# Nanobody changes against bacterial holo-[acyl-carrier-protein] synthase

Target, bacterial holo-[acyl-carrier-protein] synthase: MIEGIGIDLVSIRKIKKALCSHGERFYSRVFSEKERNVIEKIKCRNELKAMQKAAGYFAVKEAFLKSIGAGIFSLPLNKIATSNEESGQPLINIDEDTAYVINQKFKKALFSIKVSITHENDFACAIVVIQSLNKK

Starting nanobody, numbered sequentially: EVQLVESGGGVVQPGGSLRLSCVASRIGFGLFLMAWYRQTPGNQRDWLATILSSGFASYADSVKGRFTVSRDNAKNTVYLQMNSLRPEDTALYYCRDLIFGYWGQGTLVTVSS

Predicted structure:
Amino acid sequence: MIEGIGIDLVSIRKIKKALCSHGERFYSRVFSEKERNVIEKIKCRNELKAMQKAAGYFAVKEAFLKSIGAGIFSLPLNKIATSNEESGQPLINIDEDTAYVINQKFKKALFSIKVSITHENDFACAIVVIQSLNKK
Amino acid sequence: EVQLVESGGGVVQPGGSLRLSCVASRIGFGLFLMAWYRQTPGNQRDWLATILSSGFASYADSVKGRFTVSRDNAKNTVYLQMNSLRPEDTALYYCRDLIFGYWGQGTLVTVSS
């Protein structure tokens, strides 16, 4: 059963400005260490693609917050982290505190989180779906 | 260095309304996630509402249906519209930047007959 859906659209230029103005502080508070490592690896080769990746990660964080109803914001953004499976498909990694919140919000013990990310022009877009995995 | 300044607090009768503003200054990249909190003497700050960059908002159960958060990104401003005010809403109201964790100085709301 689908319990929550969030979609978010993020300006790549706005993310770039934040990184340029207060790069290290914004960077470390928003992105996990693994996310930062991916962004830096891409930046060595293509700064535009690195900024697209960063904006995509931010869009996932906001889409996730929308999908759970956004009422619980002592959660650090750097704990809502995007990674990729070997297939290249994105997934969200969350800590125990965030998982507990989902369980309490939806009254479910088991859930999966699905995510998709795309870019066009100056925008990154992410969709997040929270699905309950109830066993009958 | 980001500064947050709340305003719009005051004295109002039960059932009344107030609109609080939170203006951010010295921010070169605009606002992202913002929140409103309130505090009564001797207690912790209580979360009231959060607003995402997109304008998506969520609320604590205690204020749902009475309070509305909104934003004007061009003005780096977040608002809290408070309707149907009750004596228990009397508190010091703060806005907060959820990226950096900055707090404003607070604005006092008093609801009394």

Every structure and binding outcome here is a prediction from computer modeling, not a measurement.

## S54K and F100I

The mutant carrying S54K in CDR2 and F100I in CDR3 is a poorer predicted binder than the starting design. Ser54 hydrogen-bonds to target Lys66, whereas Lys54 bonds to the backbone of target Leu9. Ile100 keeps the contacts of Phe100 with target Arg25, Phe26 and Arg29 but loses His22. Binder Ser58 also loses a hydrogen bond. Either change could be responsible, and the starting design remains the current lead.

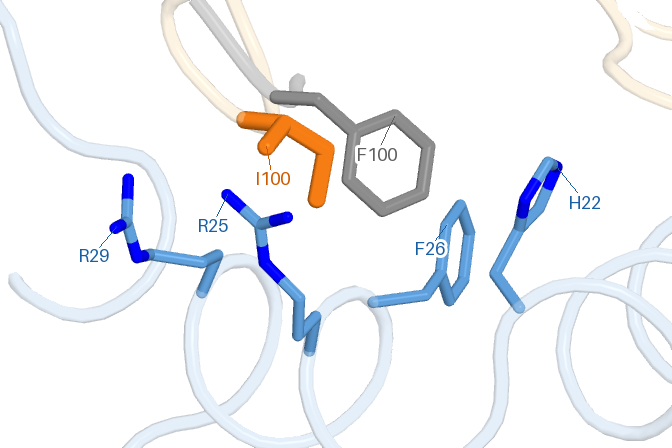
F100I beside target His22, Arg25, Phe26 and Arg29, with the old side chain gray, the new one orange and target residues blue. Dashes in these pictures mark polar contacts in a single prediction; only those that persist from model to model count as bonds in the text.

## F29W and L31R

Predicted affinity decreases sharply with F29W and L31R, both in CDR1. Phe29 lies along a target helix, touching Lys17, Ala18, Ser21 and His22, but the bulkier Trp29 retains only His22. The backbone hydrogen bond from Leu31 to target Lys14 disappears, and Arg31 finds no lasting partner. A positive charge may be unwelcome near this lysine-rich helix, though the two changes cannot be separated.

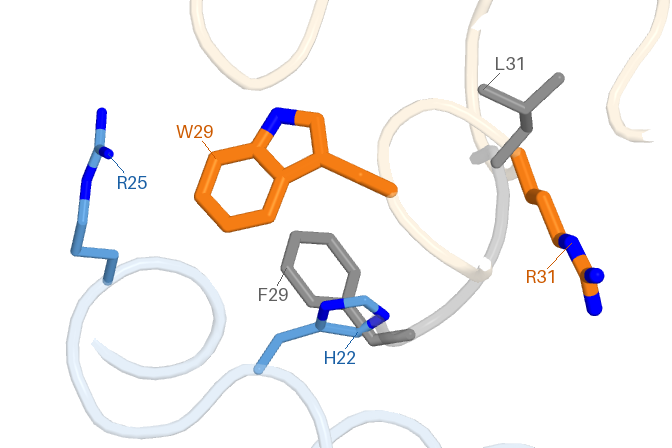
F29W and L31R near target His22 and Arg25, with the old binder laid onto the new pose.

## L52K and I99K

Combining L52K in CDR2 with I99K in CDR3 is expected to hurt badly. In the current lead, Leu52 rests against target Glu62, Leu65 and Lys66, while Ile99 meets target Phe26 and Val30. The mutant cannot be placed reliably on the target, so its contacts are unknown. Burying charged groups where hydrocarbon side chains fit is a plausible cost.

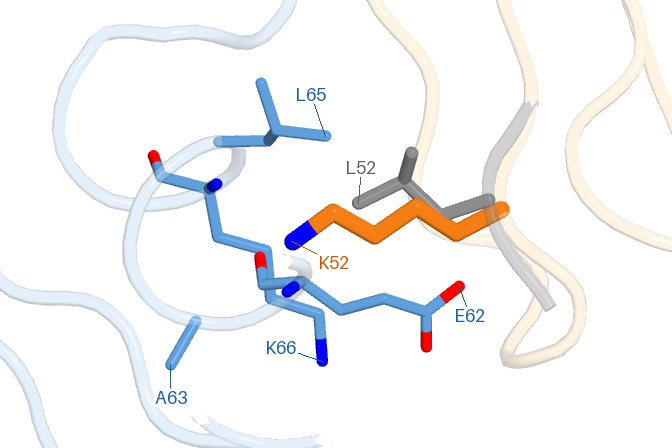
L52K near target Glu62, Ala63, Leu65 and Lys66, with the mutant laid onto the earlier design's pose.

## L52R and S53Y

With the neighboring CDR2 changes L52R and S53Y, the nanobody is far less likely to bind, by the model. No dependable binding arrangement emerges. The changes remove the nonpolar Leu52 and the small Ser53, which hydrogen-bonds to target Glu62 through both backbone and side chain. Arginine could in principle pair with that glutamate, but it would also bring positive charge close to target Lys66.

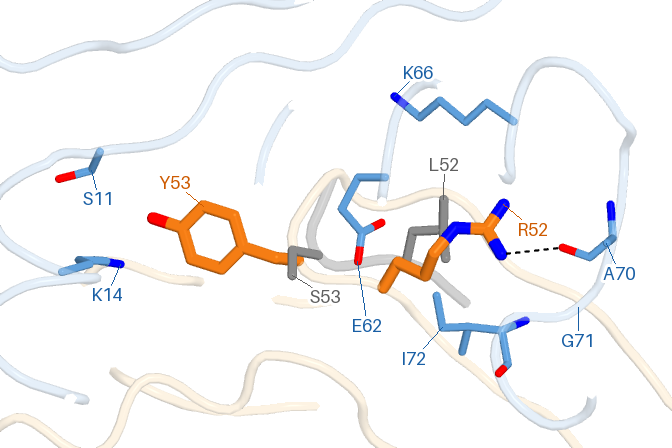
L52R and S53Y among target Lys14, Glu62, Lys66 and Ile72.

## S53K and F100D

S53K in CDR2 and F100D in CDR3 together give a much poorer predicted binder. Its position on the target is uncertain. Lysine gives up the short hydroxyl link from Ser53 to target Glu62, and aspartate cannot replace the ring of Phe100 against target His22, Arg25 and Phe26. Both new charges have opposite charges nearby, which apparently does not make up for the lost fit.

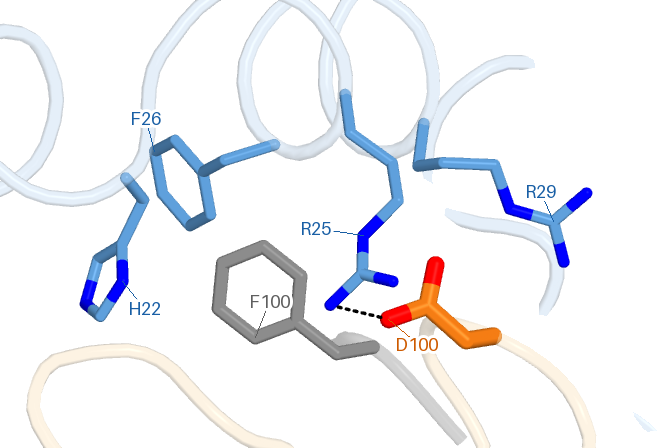
F100D beside target His22, Arg25, Phe26 and Arg29.

## S53T and F100L

Predicted affinity increases when S53T is paired with F100L. Thr53 preserves both hydrogen bonds to target Glu62 and adds a methyl group. Leu100 still touches target His22, Arg25 and Phe26, while its backbone hydrogen bond moves from target Arg29 to Arg25. Binder Ser58 and Tyr102 each lose a hydrogen bond, so the gain may reflect a closer fit, from either change or both. This mutant becomes the current lead.

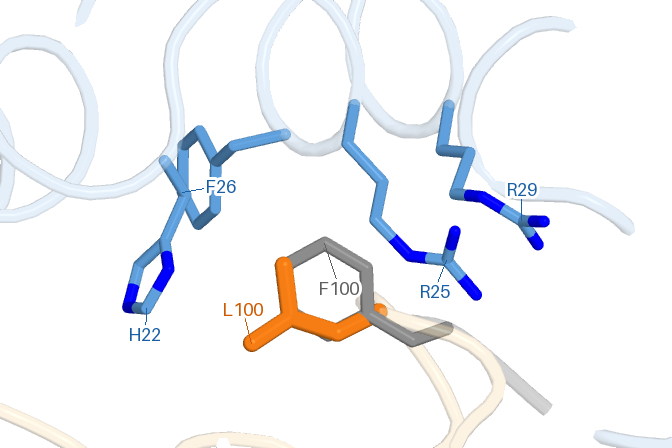
F100L beside target His22, Arg25, Phe26 and Arg29.

## F29L and L52E

The pair F29L in CDR1 and L52E in CDR2 is expected to hurt severely. The model finds no convincing complex. Leu29 removes the ring that lies on target Lys17, Ala18 and Ser21. Glu52 puts a carboxylate where leucine touches target Leu65 and Lys66, close to the acidic Glu62. Charges of both signs at binder position 52 now accompany large predicted losses, suggesting a need for nonpolar packing, although each comes with a second change.

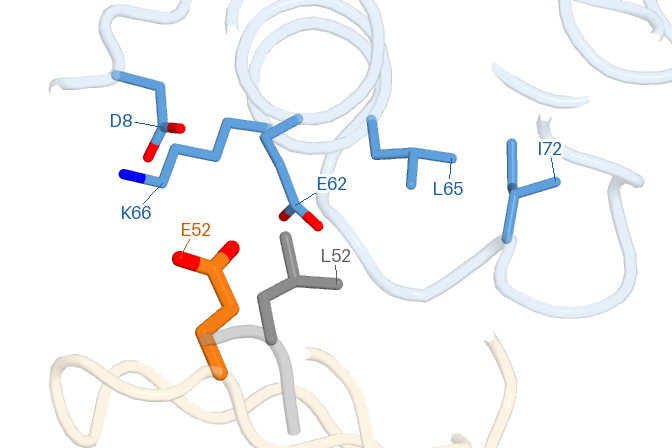
L52E among target Asp8, Glu62, Leu65, Lys66 and Ile72.

## T53N

T53N in CDR2 leaves predicted affinity about the same. Asn53 keeps the backbone hydrogen bond to target Glu62 but trades threonine's side-chain bond to that residue for one to target Lys14. Binder Phe29 also slips away from target Ser21. One small polar side chain seems able to stand in for another here. The current lead keeps Thr53.

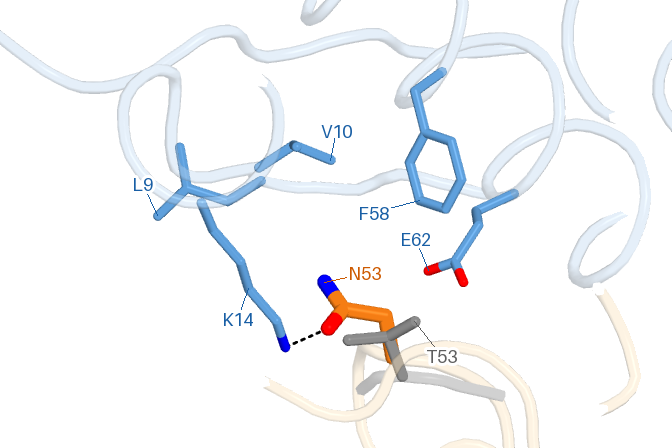
T53N near target Lys14, Phe58 and Glu62.

## Y102F

The CDR3 mutant Y102F is neither a better nor a poorer predicted binder. Both rings lie against target Arg25. The tyrosine hydroxyl no longer hydrogen-bonds to that arginine in the current lead, which probably explains why removing it costs so little. Tyr102 stays.

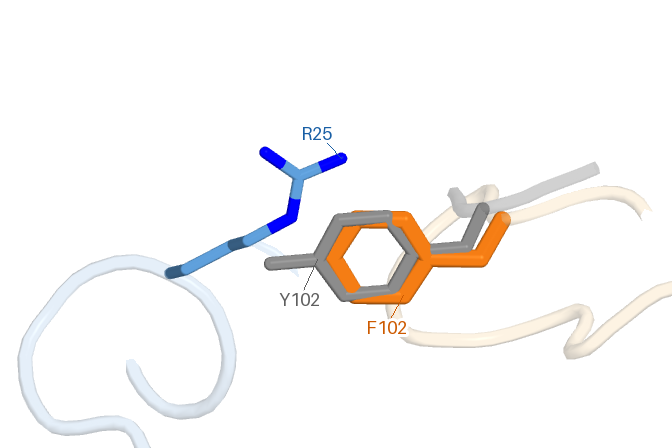
Y102F against target Arg25.

## G101D

G101D in CDR3 is expected to help. Glycine and aspartate both only graze target Arg25 and Arg29, so direct contacts do not explain the gain. A negative charge near two arginines could supply longer-range attraction, or aspartate could restrict a flexible loop. Asp101 joins Thr53 and Leu100 in the current lead.

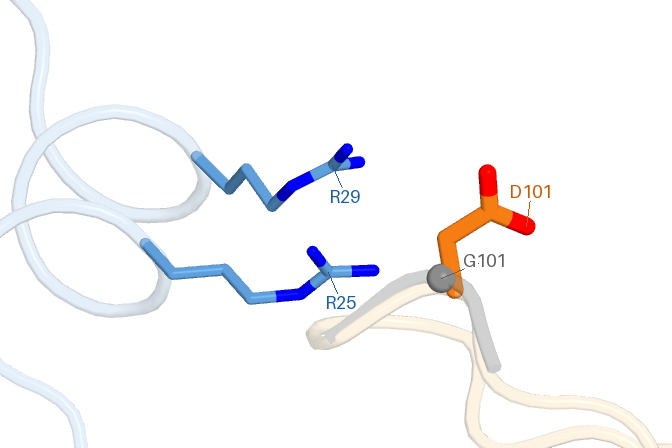
G101D near target Arg25 and Arg29.

## G30D and L100F

Adding G30D in CDR1 while reverting CDR3 with L100F makes the nanobody much less likely to bind, by the model. Gly30 hardly reaches target Lys14, whereas Asp30 forms a salt bridge with it. Around that bridge, binder Leu31 gains packing but loses its backbone hydrogen bond to Lys14, and binder Phe29 and Phe32 lose contact with target Lys17 and Lys14, respectively.

Phe100 touches the same target residues as leucine but lacks the backbone hydrogen bond to Arg25. The lost bonds may outweigh the new salt bridge. Neither change is carried forward from this mutant.

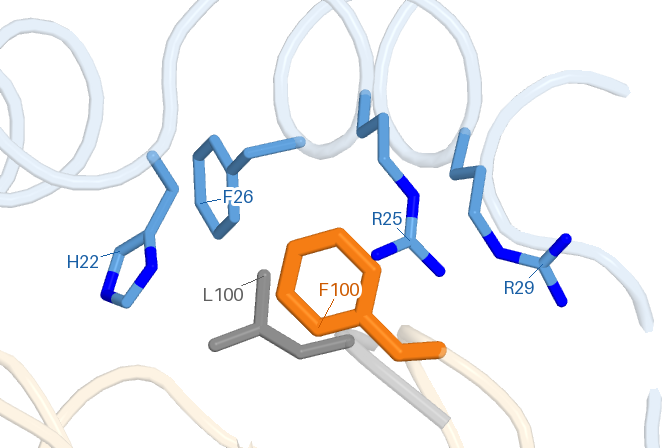
L100F beside target His22, Arg25, Phe26 and Arg29.

## I99Q

On its own, I99Q in CDR3 causes a large decrease in predicted affinity. Ile99 in the current lead fills a hydrophobic pocket made by target Phe26, Val30, Phe58 and Leu77. With glutamine, no reliable complex is obtained. An amide would shed water on entering this pocket and find few hydrogen-bond partners, so even an uncharged polar group appears unsuitable.

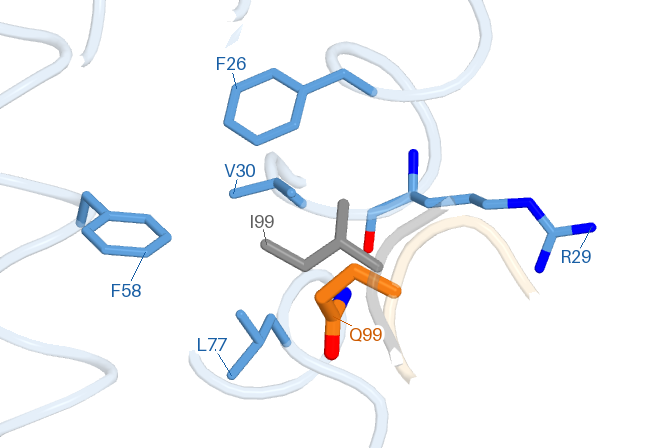
I99Q among target Phe26, Arg29, Val30, Phe58 and Leu77.

## S58G

S58G in CDR2 is expected to make little difference. Ser58 touches Ala70 and hydrogen-bonds to the backbone of Gly71, both in a target loop, while glycine makes no persistent contact. Binder Arg71 also moves away from the like-charged target Lys14. The serine's contacts may be worth little, or reduced repulsion may offset their loss. Ser58 is retained.

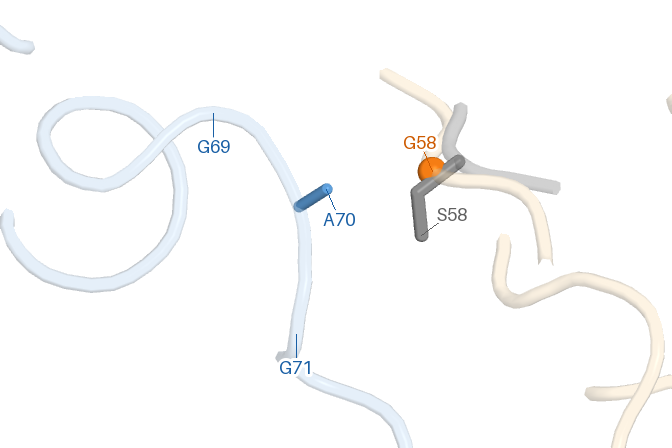
S58G beside target Gly69, Ala70 and Gly71.

## F29Y and G30D

The CDR1 mutant with F29Y and G30D is a better predicted binder. Tyr29 keeps only target His22 from the phenylalanine's contacts along the helix. Asp30, unlike glycine, lies against target Lys14 and Lys17 and forms a salt bridge with Lys17. Binder Leu33 gains contact with target Phe58, and framework Trp47 with target Ile72, while binder Leu31 and Ser58 lose hydrogen bonds.

An acid suits these lysines, yet G30D also appears in the much poorer predicted binder with L100F, so its effect seems to depend on the accompanying change. Both Tyr29 and Asp30 enter the current lead.

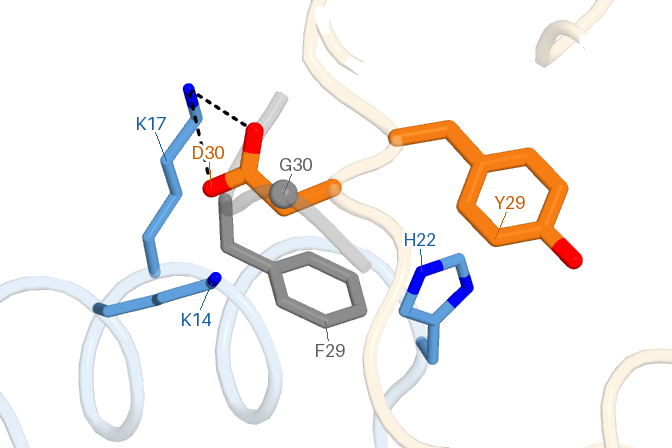
F29Y and G30D near target Lys14, Lys17 and His22, with the old binder laid onto the new pose.

## I99D

Predicted affinity decreases steeply with I99D in CDR3. The model cannot settle on a bound arrangement once isoleucine is gone from target Phe26, Val30, Phe58 and Leu77. Burying a carboxylate there is probably too costly, even with target Arg29 nearby. The results with glutamine, and with lysine in a double mutant, support the same reading.

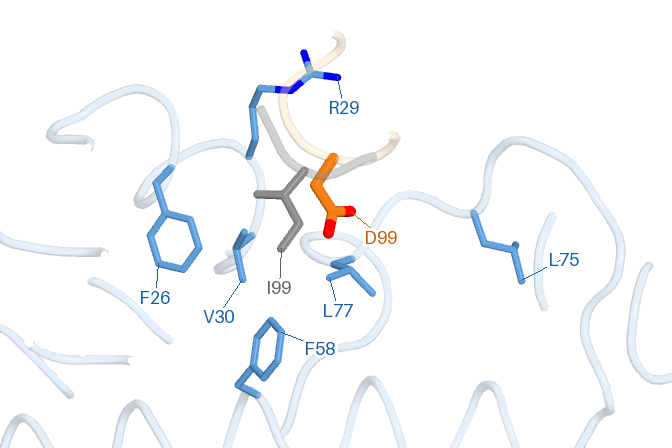
I99D among target Phe26, Arg29, Val30, Phe58, Leu75 and Leu77.

## L33I

The CDR1 change L33I leaves the nanobody about as likely to bind, by the model. Ile33 maintains leucine's contacts with target Glu62 and Leu77 but does not reach Phe58. The two side chains match in size and hydrophobicity, and their different branching seems to matter little here. The current lead keeps Leu33.

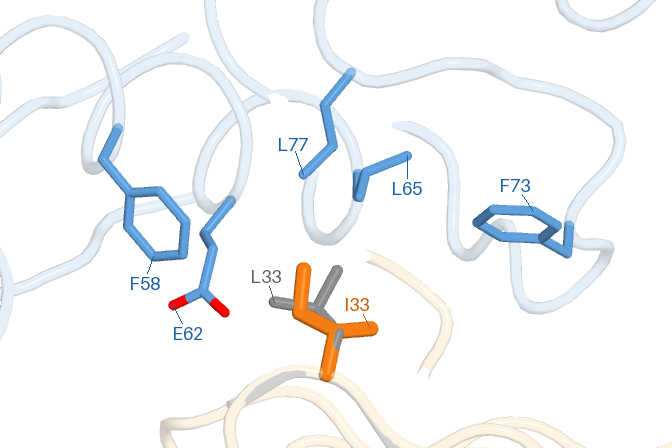
L33I near target Phe58, Glu62 and Leu77.

## T53Y and S58H

Together, the CDR2 changes T53Y and S58H are expected to hurt. Tyr53 retains the backbone hydrogen bond to target Glu62 but loses the side-chain one. His58 rests on target Gly69 and Ala70 and bonds to the Gly69 backbone, where serine now makes only glancing contact.

Binder Arg26, Asp30 and Trp47 gain contacts, but binder Phe32 loses target Lys14 and Ile15, and binder Leu33 loses target Phe58. The larger side chains may shift the nanobody enough to loosen this central packing. The current lead stands.

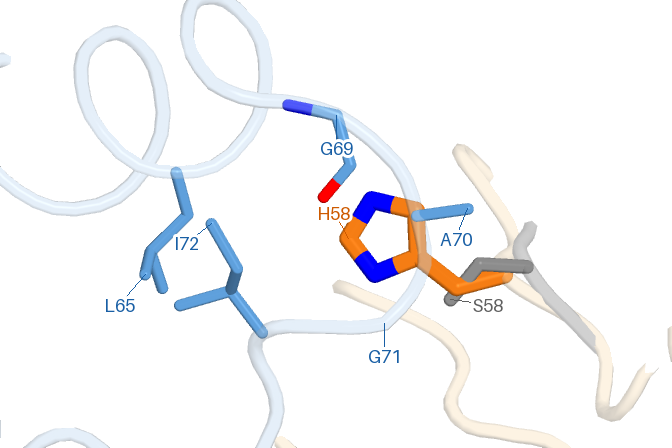
S58H beside target Leu65, Gly69, Ala70, Gly71 and Ile72.

## The final design

The best design overall is the current lead reached with F29Y and G30D, which also carries S53T, F100L and G101D. It is a far better predicted binder than the starting nanobody, and its interface is modeled with confidence.

Final sequence: EVQLVESGGGVVQPGGSLRLSCVASRIGYDLFLMAWYRQTPGNQRDWLATILTSGFASYADSVKGRFTVSRDNAKNTVYLQMNSLRPEDTALYYCRDLILDYWGQGTLVTVSS

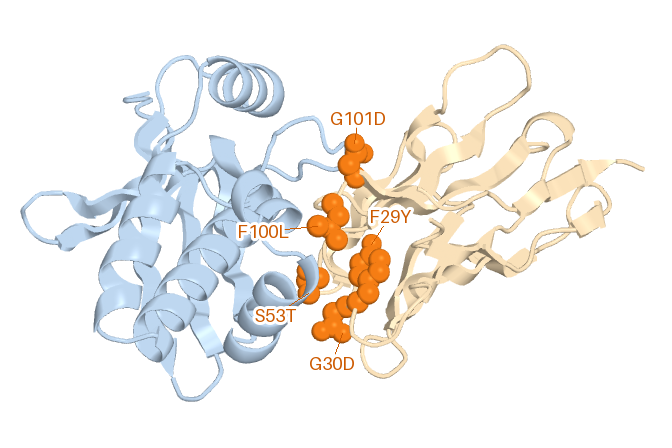
The final complex, with the target pale blue, the binder pale orange and side chains that differ from the start shown as orange spheres.

## What this target wants from a binder

The predictions favor a hydrophobic center. Binder Ile99 fills the pocket of target Phe26, Val30, Phe58 and Leu77, and has the clearest support from single changes. Binder Phe32, never varied, covers target Lys14, Ile15, Ala18, Phe26 and Phe58, with leucine or isoleucine beside it at position 33. Binder Leu52 meets target Leu65 and Lys66. At position 100, leucine looks preferable against target His22, Arg25 and Phe26, though only paired changes support this.

Around that center, the predictions favor a small polar residue at binder position 53, next to target Glu62, and retain Ser54 for its bond to target Lys66. Acidic residues suit the basic rim: binder Asp101 near target Arg25 and Arg29, and binder Asp30, when accompanied by Tyr29 and Leu100, near target Lys14 and Lys17. Position 102 accepts tyrosine or phenylalanine, and position 58 serine or glycine.

The predictions argue most firmly against polar or charged side chains at binder position 99. On the weaker evidence of double mutants, they also disfavor charge at 52, aspartate at 100, bulky residues at 53 and added positive charge at 31 or 54.